The target was a bacterial DUF4065 domain-containing protein.

Target sequence: MSTAVPPSTIKISGPLTRGDLLLLLYWFSDTNRVPEVVGIQGLSRLTRLSLILGDELGLRRTIDPFFEYHRTPAGGIASADVWSELLALRAYQVLKPLPSDEPMPPEEIEERRYLLEHHIPAHERSHYPLPTYFERDVLTNKGTFFAAKREDQTIQRWIAVFKTTPELNQLPLSDLTARALPLLGAHAAR

Starting minibinder sequence: MSAEEELARLKDKLMRRFDAAYDEFEASGETDEAEAEFDRRLDEIVREYKRDVAEVRRRAAEQ

Co-folded model of the target and the binder:
Amino acid sequence: MSTAVPPSTIKISGPLTRGDLLLLLYWFSDTNRVPEVVGIQGLSRLTRLSLILGDELGLRRTIDPFFEYHRTPAGGIASADVWSELLALRAYQVLKPLPSDEPMPPEEIEERRYLLEHHIPAHERSHYPLPTYFERDVLTNKGTFFAAKREDQTIQRWIAVFKTTPELNQLPLSDLTARALPLLGAHAAR
Amino acid sequence: MSAEEELARLKDKLMRRFDAAYDEFEASGETDEAEAEFDRRLDEIVREYKRDVAEVRRRAAEQ
């Protein structure tokens, strides 16, 4: 399940990849002035942040492949691609989950189960564990090096957009959902 | 110096130290031993950066 992903998904030059987007989200979540929690807690939050900022930056049309997103029957937003990339970044040791004894919220469980049932082939499901606890991922020191180098290669207009990450990351999940859902509708022609 | 200027200075220092550590890693032939030393240097650099950032933020919050 956990195998090392080559650093080809994290580059210090060239166009942003979808892995770079996640790395920069984590980087900007740690560096702001807001005295708040470091890292990003949960796949559902990461998924919504990646959609909101990916859309704002125009990356949904310029990165190939970008993440695919699905509206769930319960009204959530889920992406097997974001989950796969999160697991890859953990495997490459650029992210690590912090210890937690907080139970995973029902919304997070339901979105992961939706993906396992509808968007992850049965033969791959063992690669996508359902953890008991609500994990928060943070950059490792290696991850910090790569993120900082990638930011240095990123244009200033995009930096300004990434700097909104801490404020977005502090919103309740329901507010993130409300911001993200219209972006699916626009793509799907309503 | 404002907090924003102090944070920018710390960021520049971080980048210079990262570049130096990476250059040393490449110059050492990228062996397993060089990689371990690179990782140790990154740990030191990031720890000190985070400590300094936290201090800047603490002082700004007291103003």
């Amino acid at each position: 399940m956990s195998t090392a992903v080559p650093p080809s998904t994290i580059k210090i030059s060239g166009p942003l990849t979808r892995g770079d987007l996640l790395l920069l989200l984590y980087w900007f979540s740690d560096t702001n002035r807001v005295p708040e929690v470091v890292g990003i807690q949960g796949l559902s939050r990461l998924t919504r942040l990646s959609l909101i900022l990916g859309d704002e930056l125009g990356l949904r049309r310029t990165i190939d492949p970008f993440f695919e997103y699905h509206r769930t029957p319960a009204g959530g937003i889920a992406s097997a691609d974001v989950w796969s990339e999160l697991l890859a970044l953990r495997a490459y040791q650029v992210l690590k989950p912090l210890p937690s004894d907080e139970p995973m919220p029902p919304e997070e469980i339901e979105e992961r189960r939706y993906l396992l049932e509808h968007h992850i082939p049965a033969h791959e499901r063992s690669h996508y564990p359902l953890p008991t606890y609500f994990e928060r991922d943070v950059l490792t020191n290696k991850g910090t090096f790569f993120a900082a180098k990638r930011e240095d290669q990123t244009i200033q207009r995009w930096i300004a957009v990434f700097k909104t990450t801490p404020e977005l990351n502090q919103l309740p999940l329901s507010d993130l959902t409300a911001r993200a859902l219209p972006l699916l509708g626009a793509h799907a022609a309503r | 110096m404002s907090a924003e200027e102090e944070l920018a200075r710390l960021k520049d220092k971080l980048m210079r130290r990262f570049d130096a550590a990476y250059d040393e890693f490449e110059a050492s032939g990228e062996t397993d031993e060089a990689e371990a030393e690179f990782d140790r240097r990154l740990d030191e650099i990031v720890r000190e950066y985070k400590r300094d950032v936290a201090e800047v933020r603490r002082r700004a919050a007291e103003q």

All structures and binding changes here were computed, and none was confirmed by measurement.

## Step 1: F18Y/V46I/R57K

The F18Y/V46I/R57K variant was predicted to bind much less avidly than the parent sequence, here the starting design. Binder F18, in helix 1, had rested against target T144, F145 and A148, while in helix 2 V46 met target N141 and T144, and R57 met target N32. The variant could not be placed reliably. An extra hydroxyl or methyl group may have crowded the target surface.

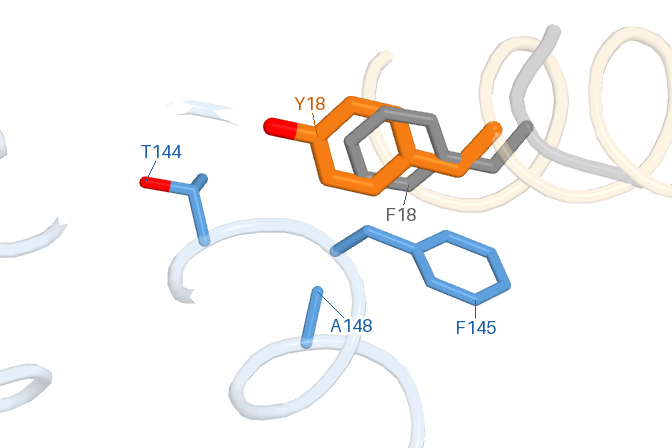
F18Y beside target T144, F145 and A148, with the old side chain gray, the new one orange and target residues blue. These views use one predicted model apiece and draw its polar contacts as dashes; the description keeps to bonds found in a majority of the models.

## Step 2: F38W/V46G/Y49T

F38W/V46G/Y49T weakened predicted binding and was dropped. In helix 2, W38 kept the phenylalanine's contact with target F145 and added K142, but G46, lacking a side chain, only grazed target N141. Position 49 made no lasting contact either way. The binder shifted, and its M15, L42 and R57 lost contacts, which probably outweighed the tryptophan's extra reach.

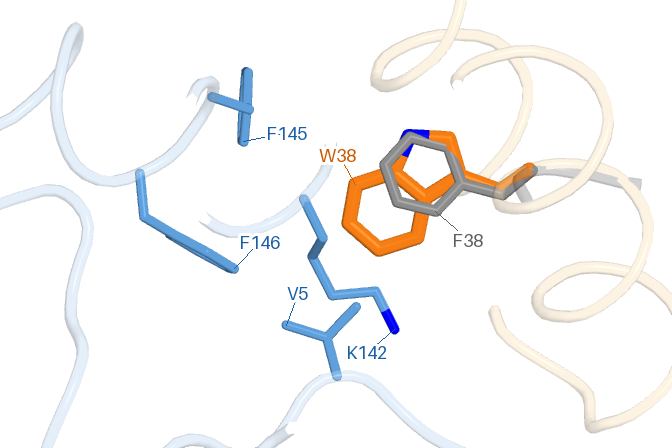
F38W near target K142 and F145, with the old binder superposed on the new pose.

## Step 3: K11Y/L14F/D39F

With K11Y/L14F/D39F, computed affinity fell sharply, and no dependable binding mode emerged. Binder K11 had formed a salt bridge with target E151, which tyrosine cannot do. Binder L14 and D39 had only brushed target W27 and K142, respectively. Lost charge pairing and added aromatic bulk were both plausible causes.

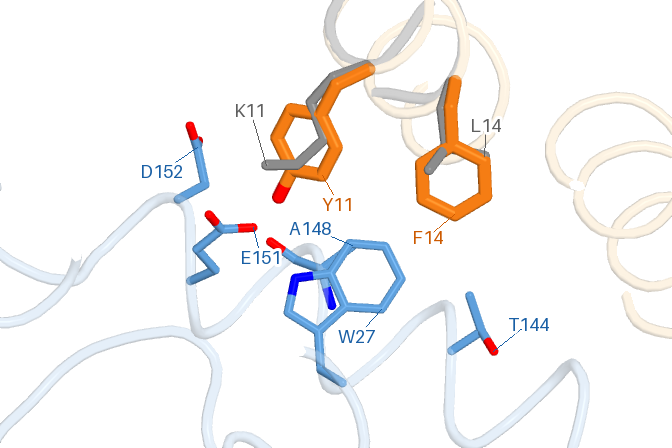
K11Y and L14F near target W27 and E151, with the variant overlaid on the earlier pose.

## Step 4: Y49W

For Y49W, the prediction was stronger binding than the parent sequence. The tyrosine in helix 2 had made no persistent target contact, whereas tryptophan lay against target W27 and P35. Its larger ring system apparently reached nonpolar surface that tyrosine had left uncovered. This variant became the parent sequence.

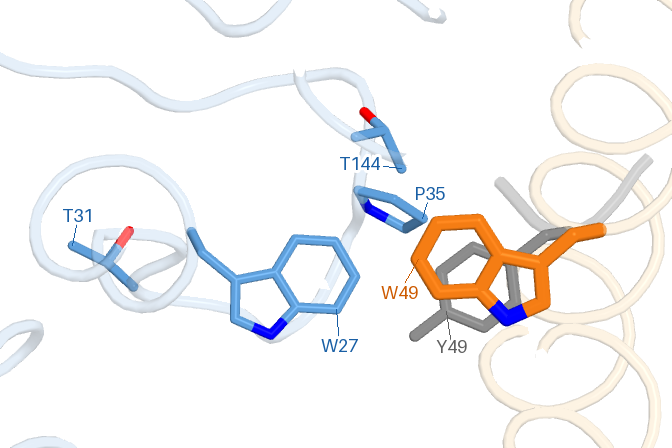
Y49W with target W27 and P35.

## Step 5: M15W/E35P/K50R

The M15W/E35P/K50R variant was expected to bind far less avidly than the parent sequence and was discarded. Binder M15 had touched target A148, K149 and D152; tryptophan instead met W27, T144 and A148. Binder P35 lost the glutamate's faint contact with target K142, and R50 held target P35 and E36 more loosely than lysine had.

The binder moved, with F18 leaving target A148, and L42 and V46 exchanging partners. The bulky tryptophan may have forced this, or proline may have distorted helix 2.

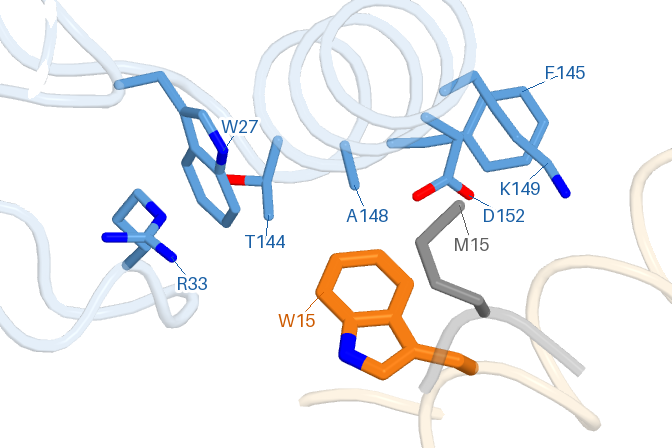
M15W among target W27, T144, A148, K149 and D152.

## Step 6: M15K/D19K/D43E

M15K/D19K/D43E improved modelled binding, and all three replacements were carried forward. Unlike methionine, binder K15 formed salt bridges with target E151 and D152. K19 gave up the aspartate's salt bridge to target K149, and E43 merely skimmed target N141, to which D43 had hydrogen-bonded.

In the shifted pose, binder L7, K11 and F38 gained contact with target N32, W27 and T3, respectively. A positive charge facing the acidic patch was the likeliest benefit, although K15 was not tried alone.

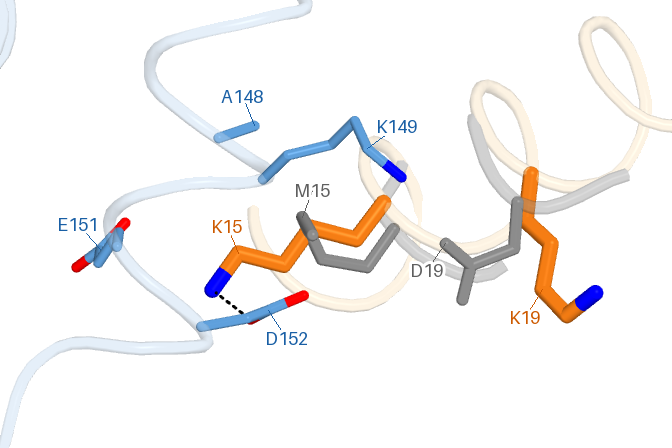
M15K and D19K near target K149, E151 and D152.

## Step 7: L7F/F38L/L42I

Predicted affinity fell with L7F/F38L/L42I, so the parent sequence stayed. Binder F7 touched target N32 as leucine had, and I42 kept target F145 while adding T3 and N141. However, where binder F38 had spanned target T3, A4 and F145, leucine scarcely reached A4, and binder D39 no longer nestled against T3. The smaller side chain probably left this gap underfilled.

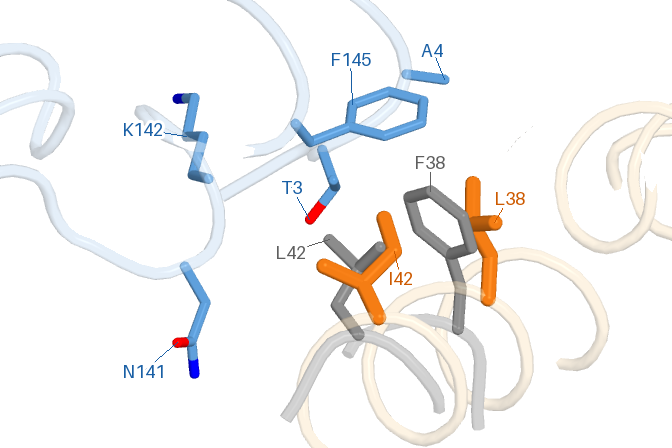
L42I and F38L near target T3, A4, N141 and F145.

## Step 8: F18Q/F25L/L42R

For F18Q/F25L/L42R, the prediction was much weaker binding, with no trustworthy placement. Binder F18 and L42 had both covered target F145, and F25 in helix 1 had leaned on target A4. Surrounding an aromatic ring with a polar amide and a charged arginine plausibly spoiled the hydrophobic fit.

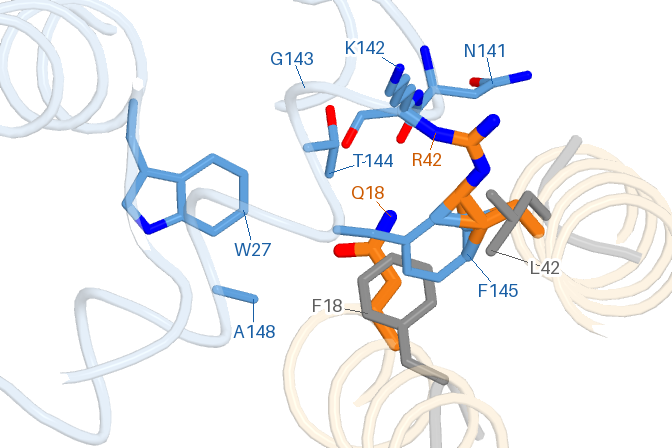
F18Q and L42R near target T144, F145 and A148.

## Step 9: L14F/F18L/R57K

The L14F/F18L/R57K variant was predicted to bind much less avidly than the parent sequence. Binder F14 reached target W27 and T144, more than leucine had, but L18 retained only target F145. K57 kept the arginine's salt bridge to target D30 and contact with N32, losing the bridge to E36 and the hydrogen bond to the T31 backbone. Binder F38 and V46 also slipped off target A4 and T144, respectively. No single replacement could be blamed.

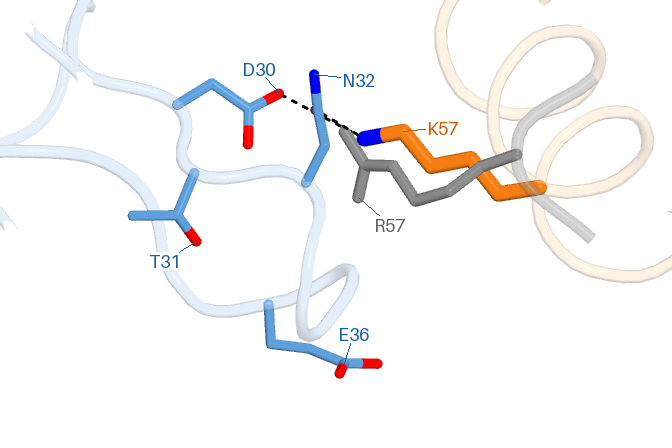
R57K near target D30, T31, N32 and E36.

## Step 10: F18M/V53T/R57H

F18M/V53T/R57H had no clear effect on predicted binding and was not adopted. Binder M18 retained only target F145, and position 53 in helix 2 stayed out of contact. H57 exchanged the arginine's interactions for contact with target R33 and a hydrogen bond to its backbone. Since these losses were tolerated, the similar ones in step 9 probably did not explain that result alone.

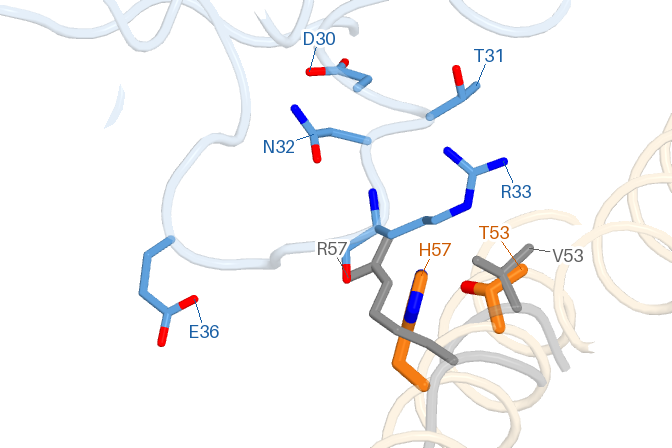
R57H and V53T near target D30, R33 and E36.

## Step 11: E4R/K15E/L42Q

With E4R/K15E/L42Q, expected affinity dropped steeply and the binder's position became uncertain. Binder E4 had made no regular target contact. K15E replaced the partner of target E151 and D152 with a like charge, and L42Q made a neighbor of target F145 polar. Repulsion and poorer hydrophobic cover may both have contributed.

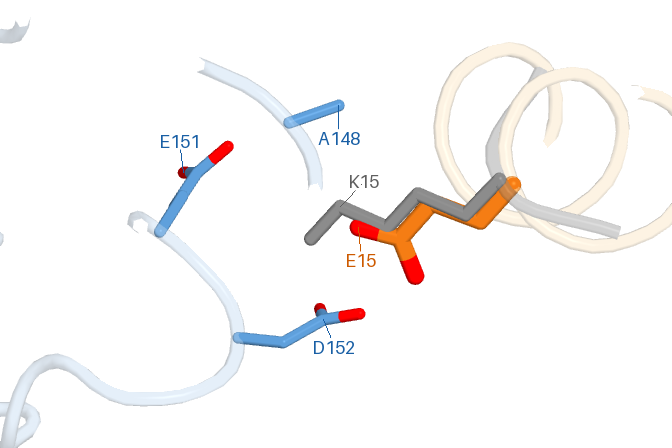
K15E near target E151 and D152, with the variant overlaid on the earlier pose.

## Step 12: L14Y

For L14Y, computed binding was far weaker than for the parent sequence, and no credible complex was obtained. The leucine in helix 1 had only lightly touched target W27, yet this replacement alone sufficed. The site seemed poorly suited to an aromatic ring, consistent with L14F in steps 3 and 9.

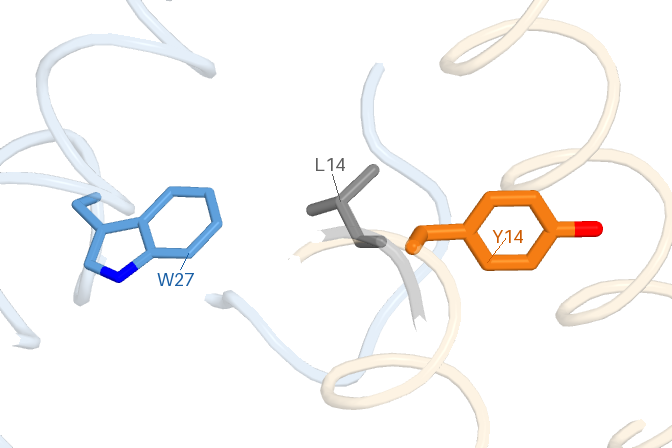
L14Y beside target W27.

## Step 13: K11E/E35K/D39E

The K11E/E35K/D39E variant was expected to bind far less avidly than the parent sequence. Binder K11 had lain against target W27 and paired with E151; glutamate paired with target R33 instead, but sat near the like charge of E151. Binder E35 and D39 had hydrogen-bonded to target T3, and neither replacement held contact. As the binder shifted, F25 and F38 also left the target's N-terminus. The new salt bridge apparently could not compensate.

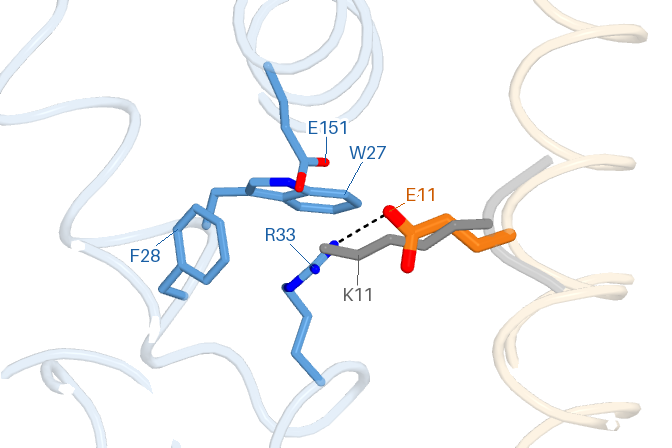
K11E near target W27, R33 and E151.

## Step 14: A8E/A20V/A36V

A8E/A20V/A36V strengthened predicted binding and gave the new parent sequence. Binder A8 in helix 1 had been out of contact, whereas glutamate formed a salt bridge with target K163. Binder positions 20 and 36 stayed clear of the target, and L7 lost target N32. The added charge pair probably helped, though an indirect contribution from the valines could not be excluded.

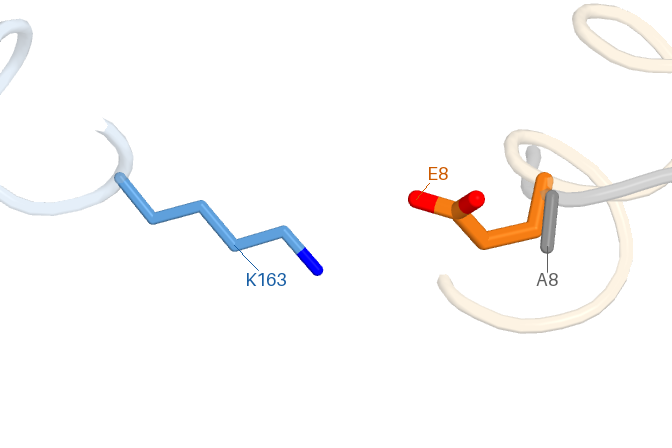
A8E with target K163.

## Step 15: K11F/F38A/D39E

Modelled affinity fell sharply with K11F/F38A/D39E, which yielded no reliable pose. Phenylalanine could not reproduce binder K11's salt bridge to target E151, and alanine removed the ring between target T3, A4 and F145. Lengthening binder D39 may also have disturbed its hydrogen bond to target T3.

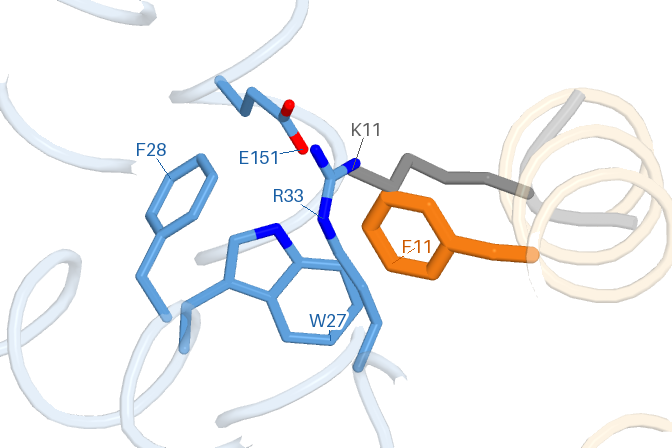
K11F near target W27 and E151.

## Step 16: E35T/F38Y/K50S

For E35T/F38Y/K50S, the prediction was much weaker binding, without a well-defined complex. Binder E35 had hydrogen-bonded to target S2 and T3, probably beyond threonine's reach. Y38 added a hydroxyl where phenylalanine had fitted against target T3, A4 and F145. Binder K50 had only grazed target P35, making its replacement a less obvious cause.

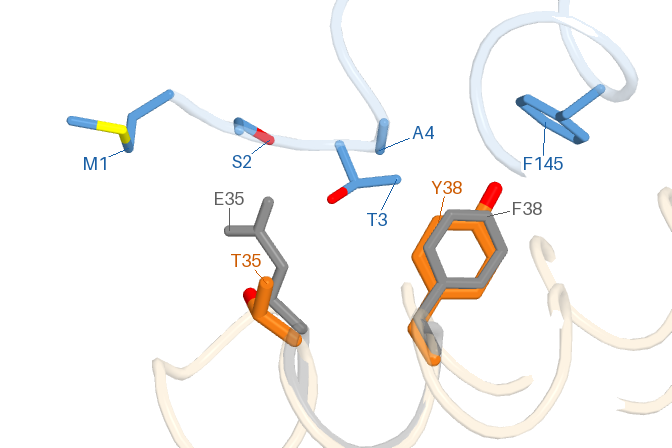
E35T and F38Y near target S2, T3, A4 and F145, with the variant overlaid on the earlier pose.

## Step 17: K15H/E35S/F38I

The K15H/E35S/F38I variant was predicted to bind far less avidly than the parent sequence and could not be positioned with confidence. Histidine, short and mostly neutral, was unlikely to maintain binder K15's salt bridges to target E151 and D152. Serine at binder position 35 probably fell short of target S2 and T3, while I38 lacked the flat ring that had met target F145.

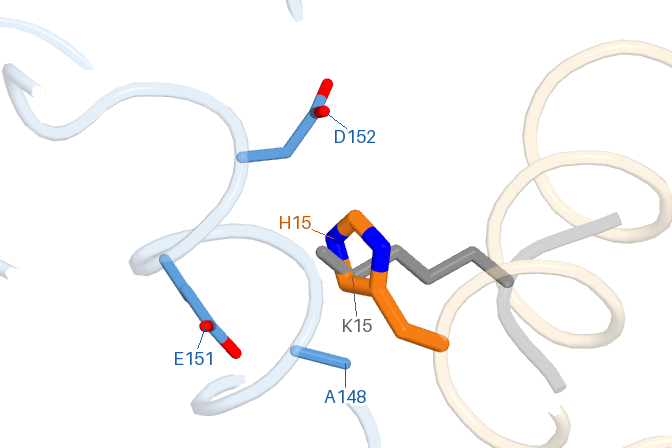
K15H near target A148, E151 and D152.

## Final design and what the predictions favored

The best design came from step 14 and carried A8E/M15K/D19K/A20V/A36V/D43E/Y49W. It was predicted to bind far better than the starting design, with a confidently modelled interface.

Final sequence: MSAEEELERLKDKLKRRFKVAYDEFEASGETDEAEVEFDRRLEEIVREWKRDVAEVRRRAAEQ

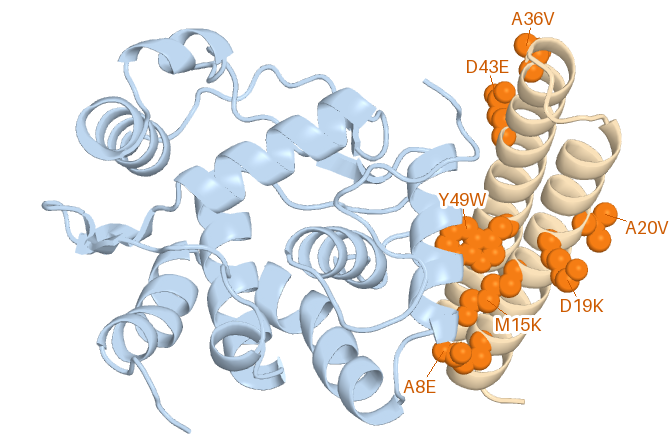
The final complex, with the target pale blue, the binder pale orange and side chains differing from the start as orange spheres.

The predictions favored hydrophobic cover around target F145, supplied by binder F18, Y22, F38 and L42, with V46 against target N141 and T144. Every variant replacing F38 fared worse, while position 18 tolerated methionine in one combination. Target W27 was best served by tryptophan at binder position 49 and leucine at 14.

Around this core, the models favored lysines at binder positions 11 and 15 facing the acidic E151/D152 patch of the target, and glutamate at 8 facing target K163. Binder E35 and D39 hydrogen-bonded to the target's N-terminus, while position 57 appeared to accept arginine or histidine.

The predictions argued against aromatic residues at binder position 14, loss of positive charge at 11 or 15, polar replacements at 42, and disruption of the hydrogen bonds from 35 and 39. Only Y49W and L14Y were tried alone, so the other preferences were inferred from combined replacements.